Client: What is the starting design, and how does it sit?

The target, a tetratricopeptide repeat protein from Limnospira: LNSIGGVYRQIGQPQEALTYFQQALSITREVSDRAGEATTLNSIGGVYRDIGQPQEALTYYQQALPIRREVSDRAGEATTLNNIGVVYSNIGQPQEALKYYQQALPI

The starting 69-residue minibinder: MSDEEIKQKFQKIKKFAEEKFKAAKGNREIALEDMRKLLEQLRAIVKDPDTFMKYLLELIEIMDKYKNQ

Backbone model:
Amino acid sequence: LNSIGGVYRQIGQPQEALTYFQQALSITREVSDRAGEATTLNSIGGVYRDIGQPQEALTYYQQALPIRREVSDRAGEATTLNNIGVVYSNIGQPQEALKYYQQALPI
Amino acid sequence: MSDEEIKQKFQKIKKFAEEKFKAAKGNREIALEDMRKLLEQLRAIVKDPDTFMKYLLELIEIMDKYKNQ
């Protein structure tokens, strides 16, 4: 592992970041850290969005969203909703993006 | 809390993690319970998701260091 937190800084190394996040995902699940699980899922979605794989990004963001609701992480919920909206906007579906942006607003 | 305060608090968590994972002597159930408690402590001091992920990965590395004992 890169001890300096290379996950966020190494956008040019997306496969390495995914490997690290998959390890974190496995651990958060094994220890039942639901908040950590959602954070990890959202991070994986971000890598997939950044490398131009929007369906994978949506898959991970949509797993994070119900968990953030479950643990009452309203700020995290808004972040994930906005991230989903960004993906839909990027693939040319702005009306779908608006639905997610509107859910994030009251938070 | 400043970034330096968070860093210092995390160094204490890392030291504690070394002690706990070493004391678990490769018992995965004990190590996972220790990790659960460490993650609760980490969440109490780190609100930034990227910093949380960085430190979580550091804790996983420490746990893996002792898993075959």

Consultant: All structures and outcomes here are computed, not measured. On the binder's second helix, L32, M35 and R36 rest against target V31, while R28 and R43 form salt bridges with target E30 and D33. Its third helix lays hydrophobic side chains across target Y20, F21, A24, I27, G36, T39 and T40.

Client: The first design has the binder swaps A31M, V46T and L56F. Only L56 has a steady contact, target A24.

Consultant: The predicted effect is positive, making this the reference, the best design so far. F56 reaches target I27 and T28 as well as A24, though binder M35 loses target V31. The larger ring plausibly fills space better, but no swap is isolated.

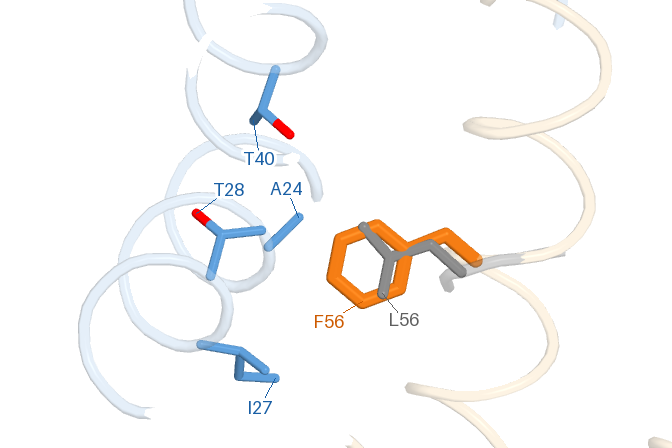
L56F near target A24, I27 and T28, with the old side chain gray, the new one orange and target residues blue. The close-ups each come from a single predicted structure, whose polar contacts are dashed; the text counts only contacts that most of the models share.

Client: What about L32D, F56Y and L57F? L32 touches target E30 and V31, F56 its A24, I27 and T28, and L57 its Y20 and F21.

Consultant: This is predicted to bind far more weakly, with no reliable placement. Aspartate beside target E30 could be repelled, and the rings may fit poorly.

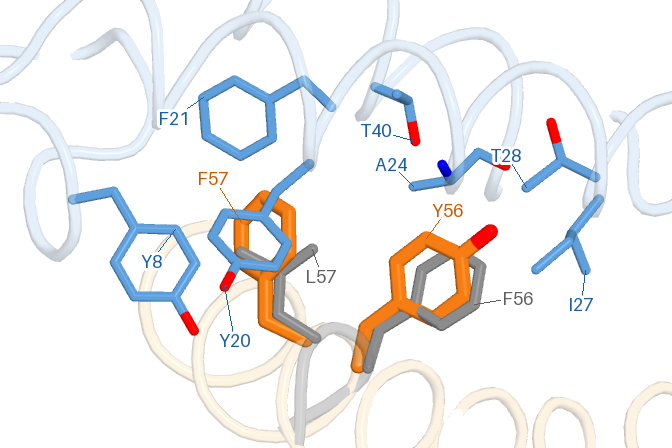
L57F and F56Y overlaid on the reference pose, near target Y20, F21 and A24.

Client: And R43Y, M53I and L57F? R43 meets target D33 and A35, M53 its F21, T39 and T40, and L57 its Y20 and F21.

Consultant: The predicted effect is strongly negative, and the pose uncertain. Tyrosine cannot keep the salt bridge, and isoleucine may lack methionine's reach.

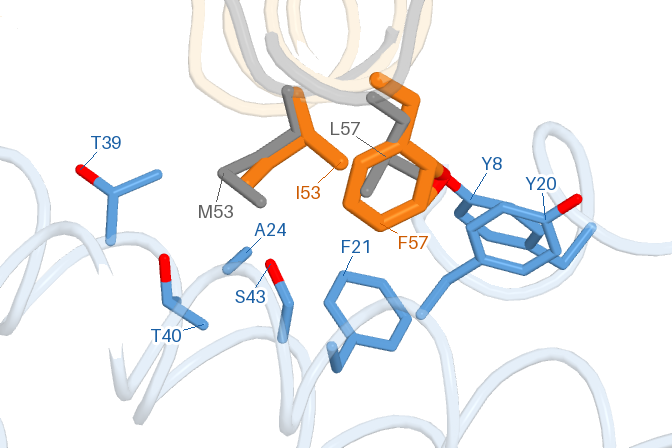
M53I and L57F near target Y20, F21, T39 and T40.

Client: Take L32Q, F56L and E61K. L32 lies on target E30 and V31, F56 on its A24, I27 and T28, and E61 grazes its Y20.

Consultant: Predicted binding is much weaker, without a dependable pose. Reduced hydrophobic packing at binder positions 32 and 56 is a possible cause.

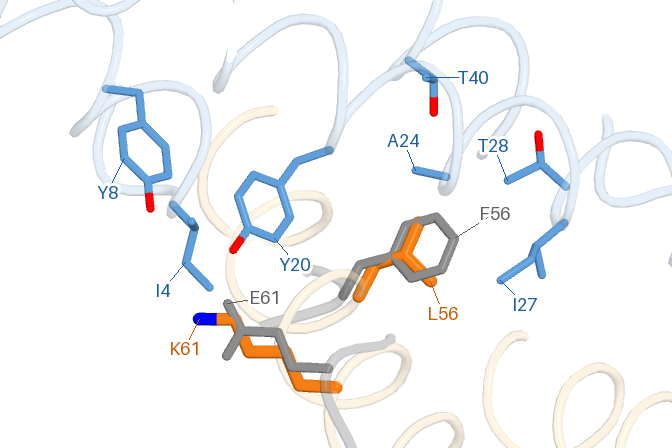
F56L and E61K near target Y20, A24, I27 and T28.

Client: How about L32M, L39Q and L57P? L32 contacts target E30 and V31, L39 brushes its V31 and D33, and L57 covers its Y20 and F21.

Consultant: The predicted effect is heavily negative, and no clear arrangement emerges. Proline probably disrupts the binder's third helix, so this says little about the other swaps.

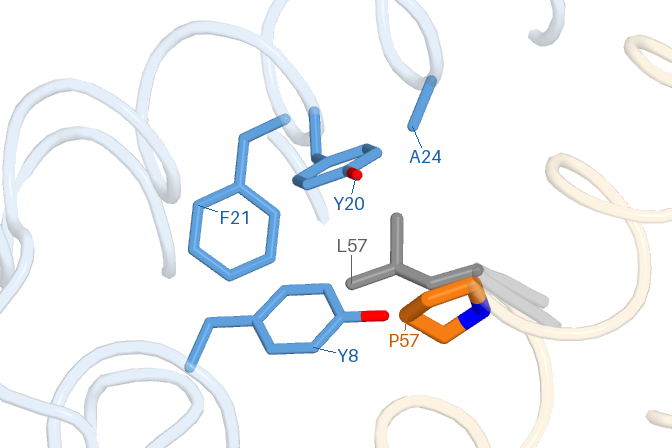
L57P overlaid on the reference pose, near target Y20 and F21.

Client: What of P49D and F52Y? P49 just reaches target T39, and F52 sits on target G36.

Consultant: This is predicted to bind far more tightly and becomes the reference. D49 packs against target T39, hydrogen bonds to its N42 and forms a salt bridge with its R68. Y52 keeps target G36 and adds T39. Aspartate seems well matched to this polar patch, although the swaps share the credit.

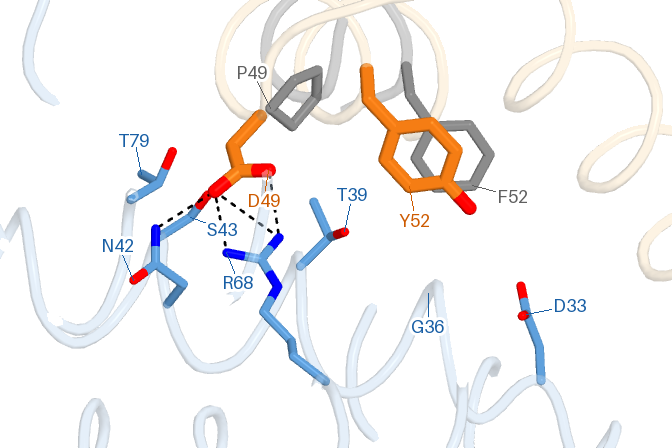
F52Y and P49D near target G36, T39, N42 and R68.

Client: Then D49R and D50T? D49 holds target T39, N42 and R68, while D50 skims target Y8.

Consultant: The predicted effect is sharply negative. R49 keeps target T39 and pairs with its D73, but puts positive charge beside its R68. T50 meets target G6, while binder R43 loses target A35 and binder Y52 loses target T39. Trading attraction to R68 for repulsion likely outweighs the new bridge.

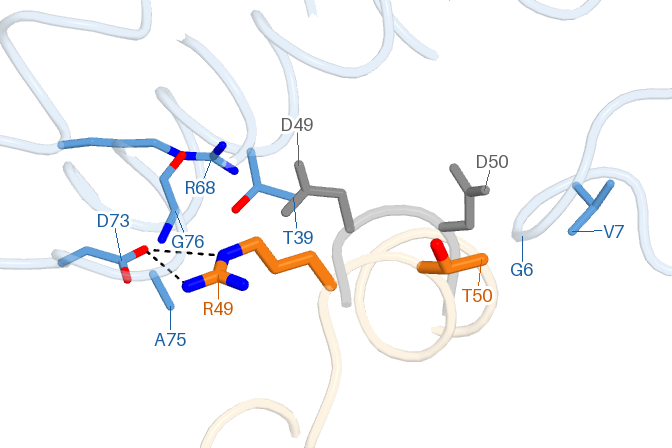
D49R and D50T near target G6, T39, R68 and D73.

Client: Consider L39Q, D49Q and M53E. L39 grazes target D33, D49 engages its T39, N42 and R68, and M53 its F21, T39 and T40.

Consultant: Much weaker binding is predicted, with the placement unresolved. Glutamine gives up the salt bridge, and burying glutamate against target F21 is probably costly.

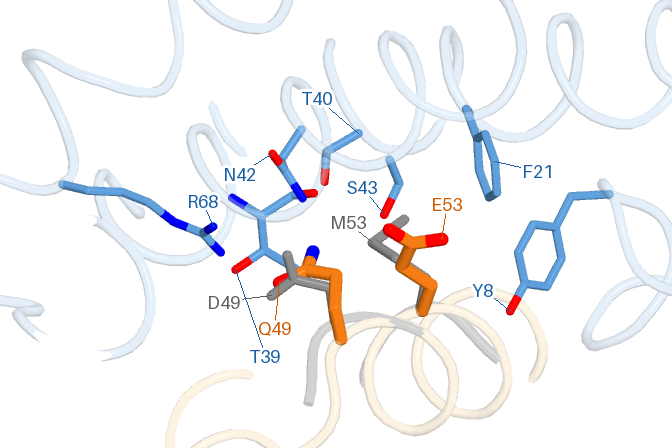
M53E and D49Q overlaid on the reference pose, near target F21, T39 and R68.

Client: What about L32R, R36K and D64L? L32 touches target E30 and V31, R36 also meets V31, and D64 hydrogen bonds to target Q23.

Consultant: It is predicted to bind more weakly. R32 and K36 keep the old contacts, but L64 only brushes target Q23, and binder R28 loses its bridge to target E30. Those missing polar links may explain the decline.

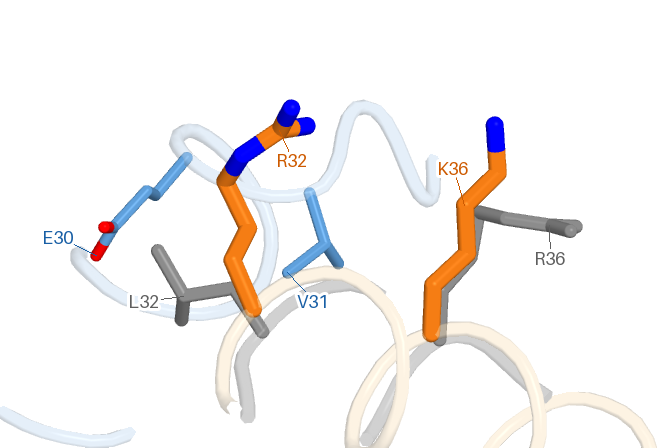
L32R and R36K near target E30 and V31.

Client: And L32F, R36E and L57Q? L32 lies against target E30 and V31, R36 against V31, and L57 against target I4, Y20 and F21.

Consultant: The predicted effect is strongly negative, leaving no trustworthy pose. Glutamate adds negative charge near target E30 and D33, and glutamine probably suits the aromatic patch poorly.

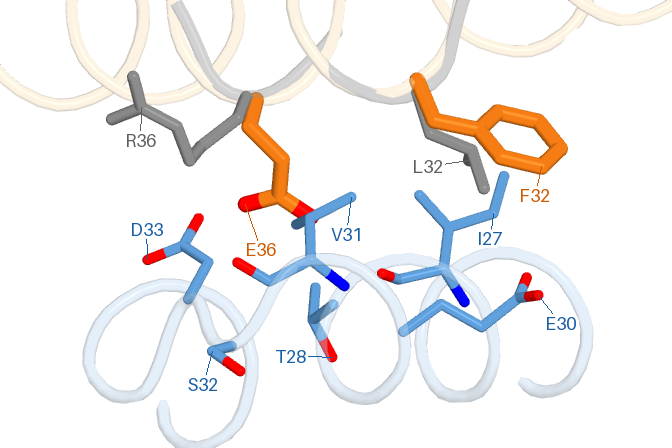
L32F and R36E overlaid on the reference pose, near target E30, V31 and D33.

Client: Suppose R43Q, K54E and F56Y. R43 meets target D33 and A35, K54 skims its N2, and F56 covers its A24, I27 and T28.

Consultant: That is predicted to bind far more weakly, in no settled orientation. Losing arginine's charge or burying tyrosine's hydroxyl could be responsible.

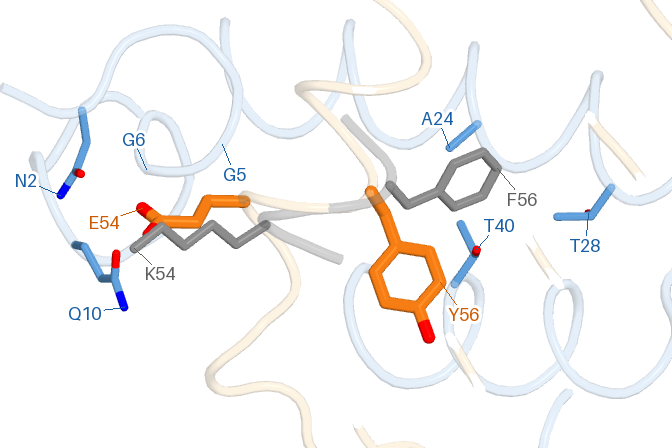
F56Y and K54E overlaid on the reference pose, near target N2, A24 and T28.

Client: How do R36K, D49H and E61L fare? R36 touches target V31, D49 its T39, N42 and R68, and E61 grazes its S3.

Consultant: The predicted effect is large and negative. K36 keeps target V31, L61 gains its Y20, and binder L32 adds target I27. H49 hydrogen bonds to target T39 and D73 but lacks the links to N42 and R68, which apparently matter more.

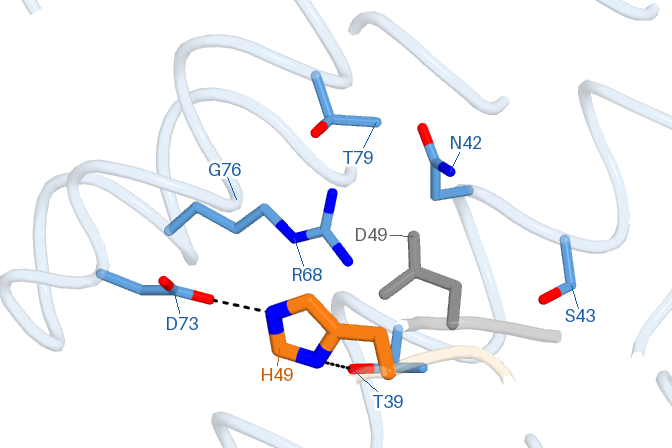
D49H near target T39, N42, R68 and D73.

Client: What of D50R, L57F and E61V? D50 and E61 brush target Y8 and S3 respectively, and L57 packs against its I4, Y20 and F21.

Consultant: Predicted binding is far weaker, and the pose unreliable. Every design with F57 so far shares that outcome, suggesting crowding, though other swaps always accompany it.

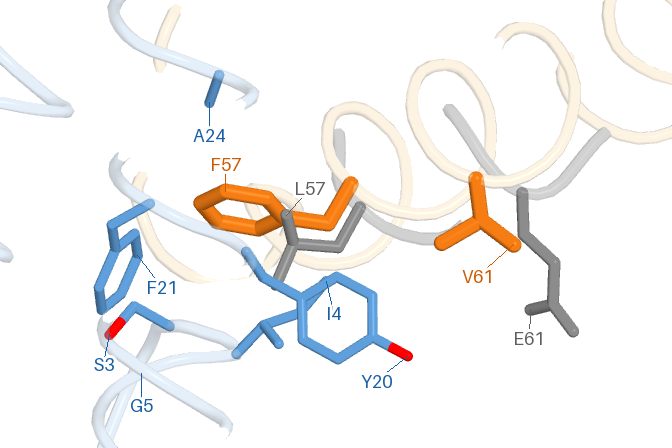
L57F and E61V near target S3, I4, Y20 and F21.

Client: Take M35Q and Y52W. M35 just reaches target I27, and Y52 rests on its G36 and T39.

Consultant: The predicted effect is strongly negative. Q35 packs against target I27, and W52 keeps the old contacts. Binder D49 trades its hydrogen bond from target N42 to T39 and nears the like charge of target D73. Binder L32 and R43 lose target V31 and A35, respectively. Tryptophan's bulk may shift the whole interface.

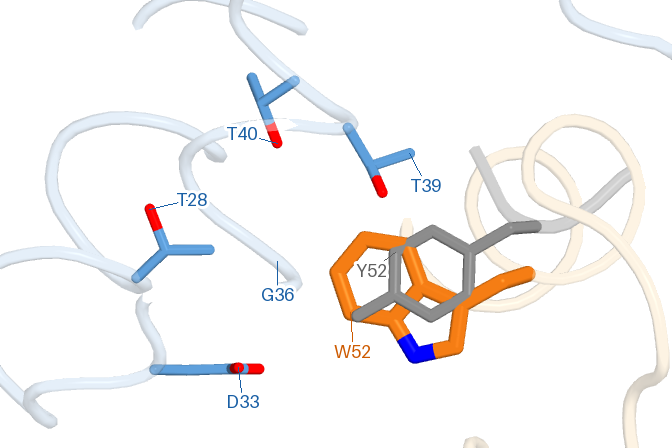
Y52W near target G36 and T39.

Client: And D50N with L57V? D50 skims target Y8, and L57 touches its I4, Y20 and F21.

Consultant: This is predicted to bind much more weakly, with no convincing placement. The old contacts do not reveal which swap is responsible.

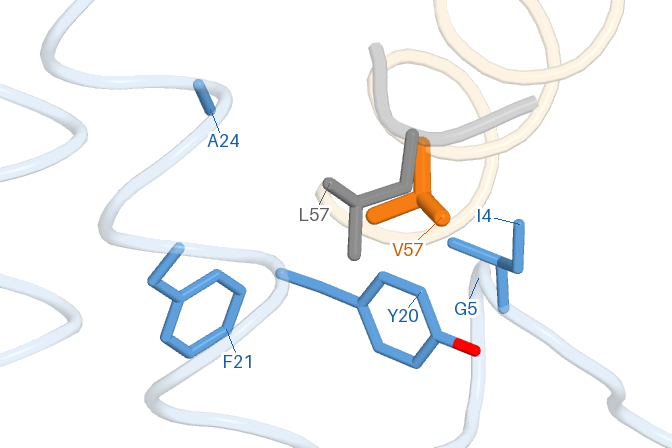
L57V overlaid on the reference pose, near target I4, Y20 and F21.

Client: What about L57V, E61K and D64N? L57 meets target I4, Y20 and F21, E61 grazes its S3, and D64 hydrogen bonds to its Q23.

Consultant: Tighter binding is predicted, so this becomes the reference. V57 keeps target Y20 and F21, and N64 keeps the bond to Q23. Binder K61 and I60 gain target Y20, and binder L32 gains target I27, suggesting a snugger fit. Valine is tolerated here, which casts suspicion on the earlier D50N, although its new neighbours might be compensating.

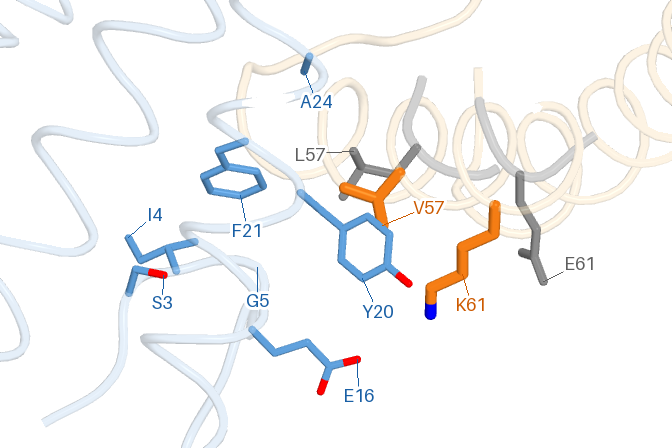
L57V and E61K near target S3, I4, Y20 and F21.

Client: Consider L32F, R36I and N64K. L32 touches target I27, E30 and V31, R36 also meets V31, and N64 bonds to target Q23.

Consultant: The predicted effect is heavily negative, and the pose doubtful. Phenylalanine may crowd the site, and lysine may miss target Q23.

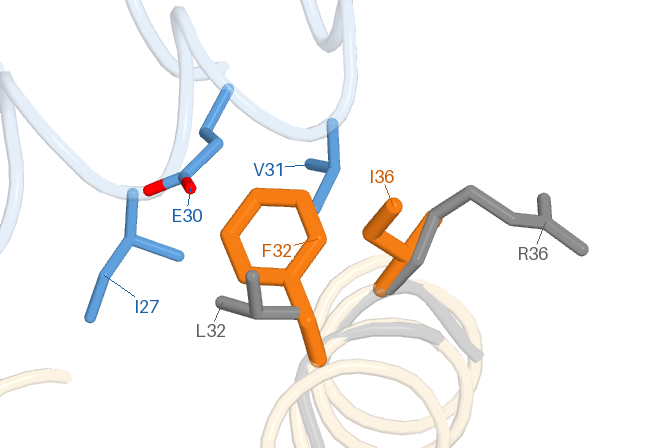
L32F and R36I overlaid on the reference pose, near target I27, E30 and V31.

Client: Which design is best overall?

Consultant: The one carrying A31M, V46T, P49D, F52Y, L56F, L57V, E61K and D64N. It is predicted to bind far more tightly than the start, with a confidently modelled interface.

Its sequence: MSDEEIKQKFQKIKKFAEEKFKAAKGNREIMLEDMRKLLEQLRAITKDDDTYMKYFVELIKIMNKYKNQ

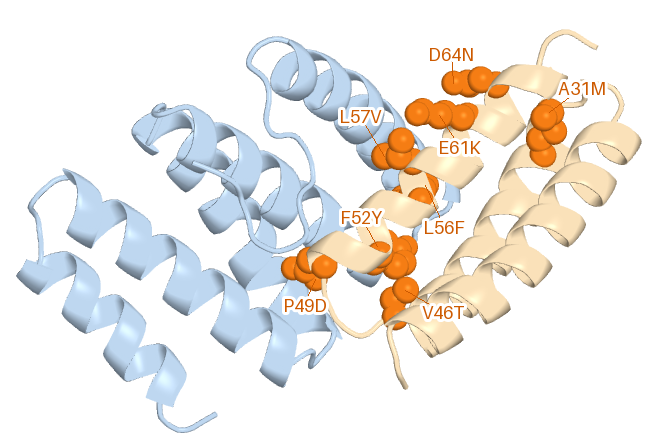
The final complex, target pale blue and binder pale orange, with side chains that differ from the start as orange spheres.

Client: So what does this target want?

Consultant: The predictions favor a hydrophobic core along the binder's third helix. That means M53 against target F21, T39 and T40, F56 against its A24, I27 and T28, and aliphatic residues at 57, 60 and 63 across its Y20 to I27 surface. Binder Y52 covers target T39, K61 leans on target Y20, and L32 and R36 cover target V31.

Around that core they favor matched polar partners: binder D49 with target N42 and R68, binder R28 with target E30, and binder N64 with target Q23. Binder R43 ends up hydrogen bonding to target T39 and the A35 backbone.

They disfavor losing the acid at binder position 49, adding charge at 53, tryptophan at 52, tyrosine at 56, phenylalanine or proline at 57, and replacing L32, R43 or D50. Because swaps always come in groups, each warning remains an inference.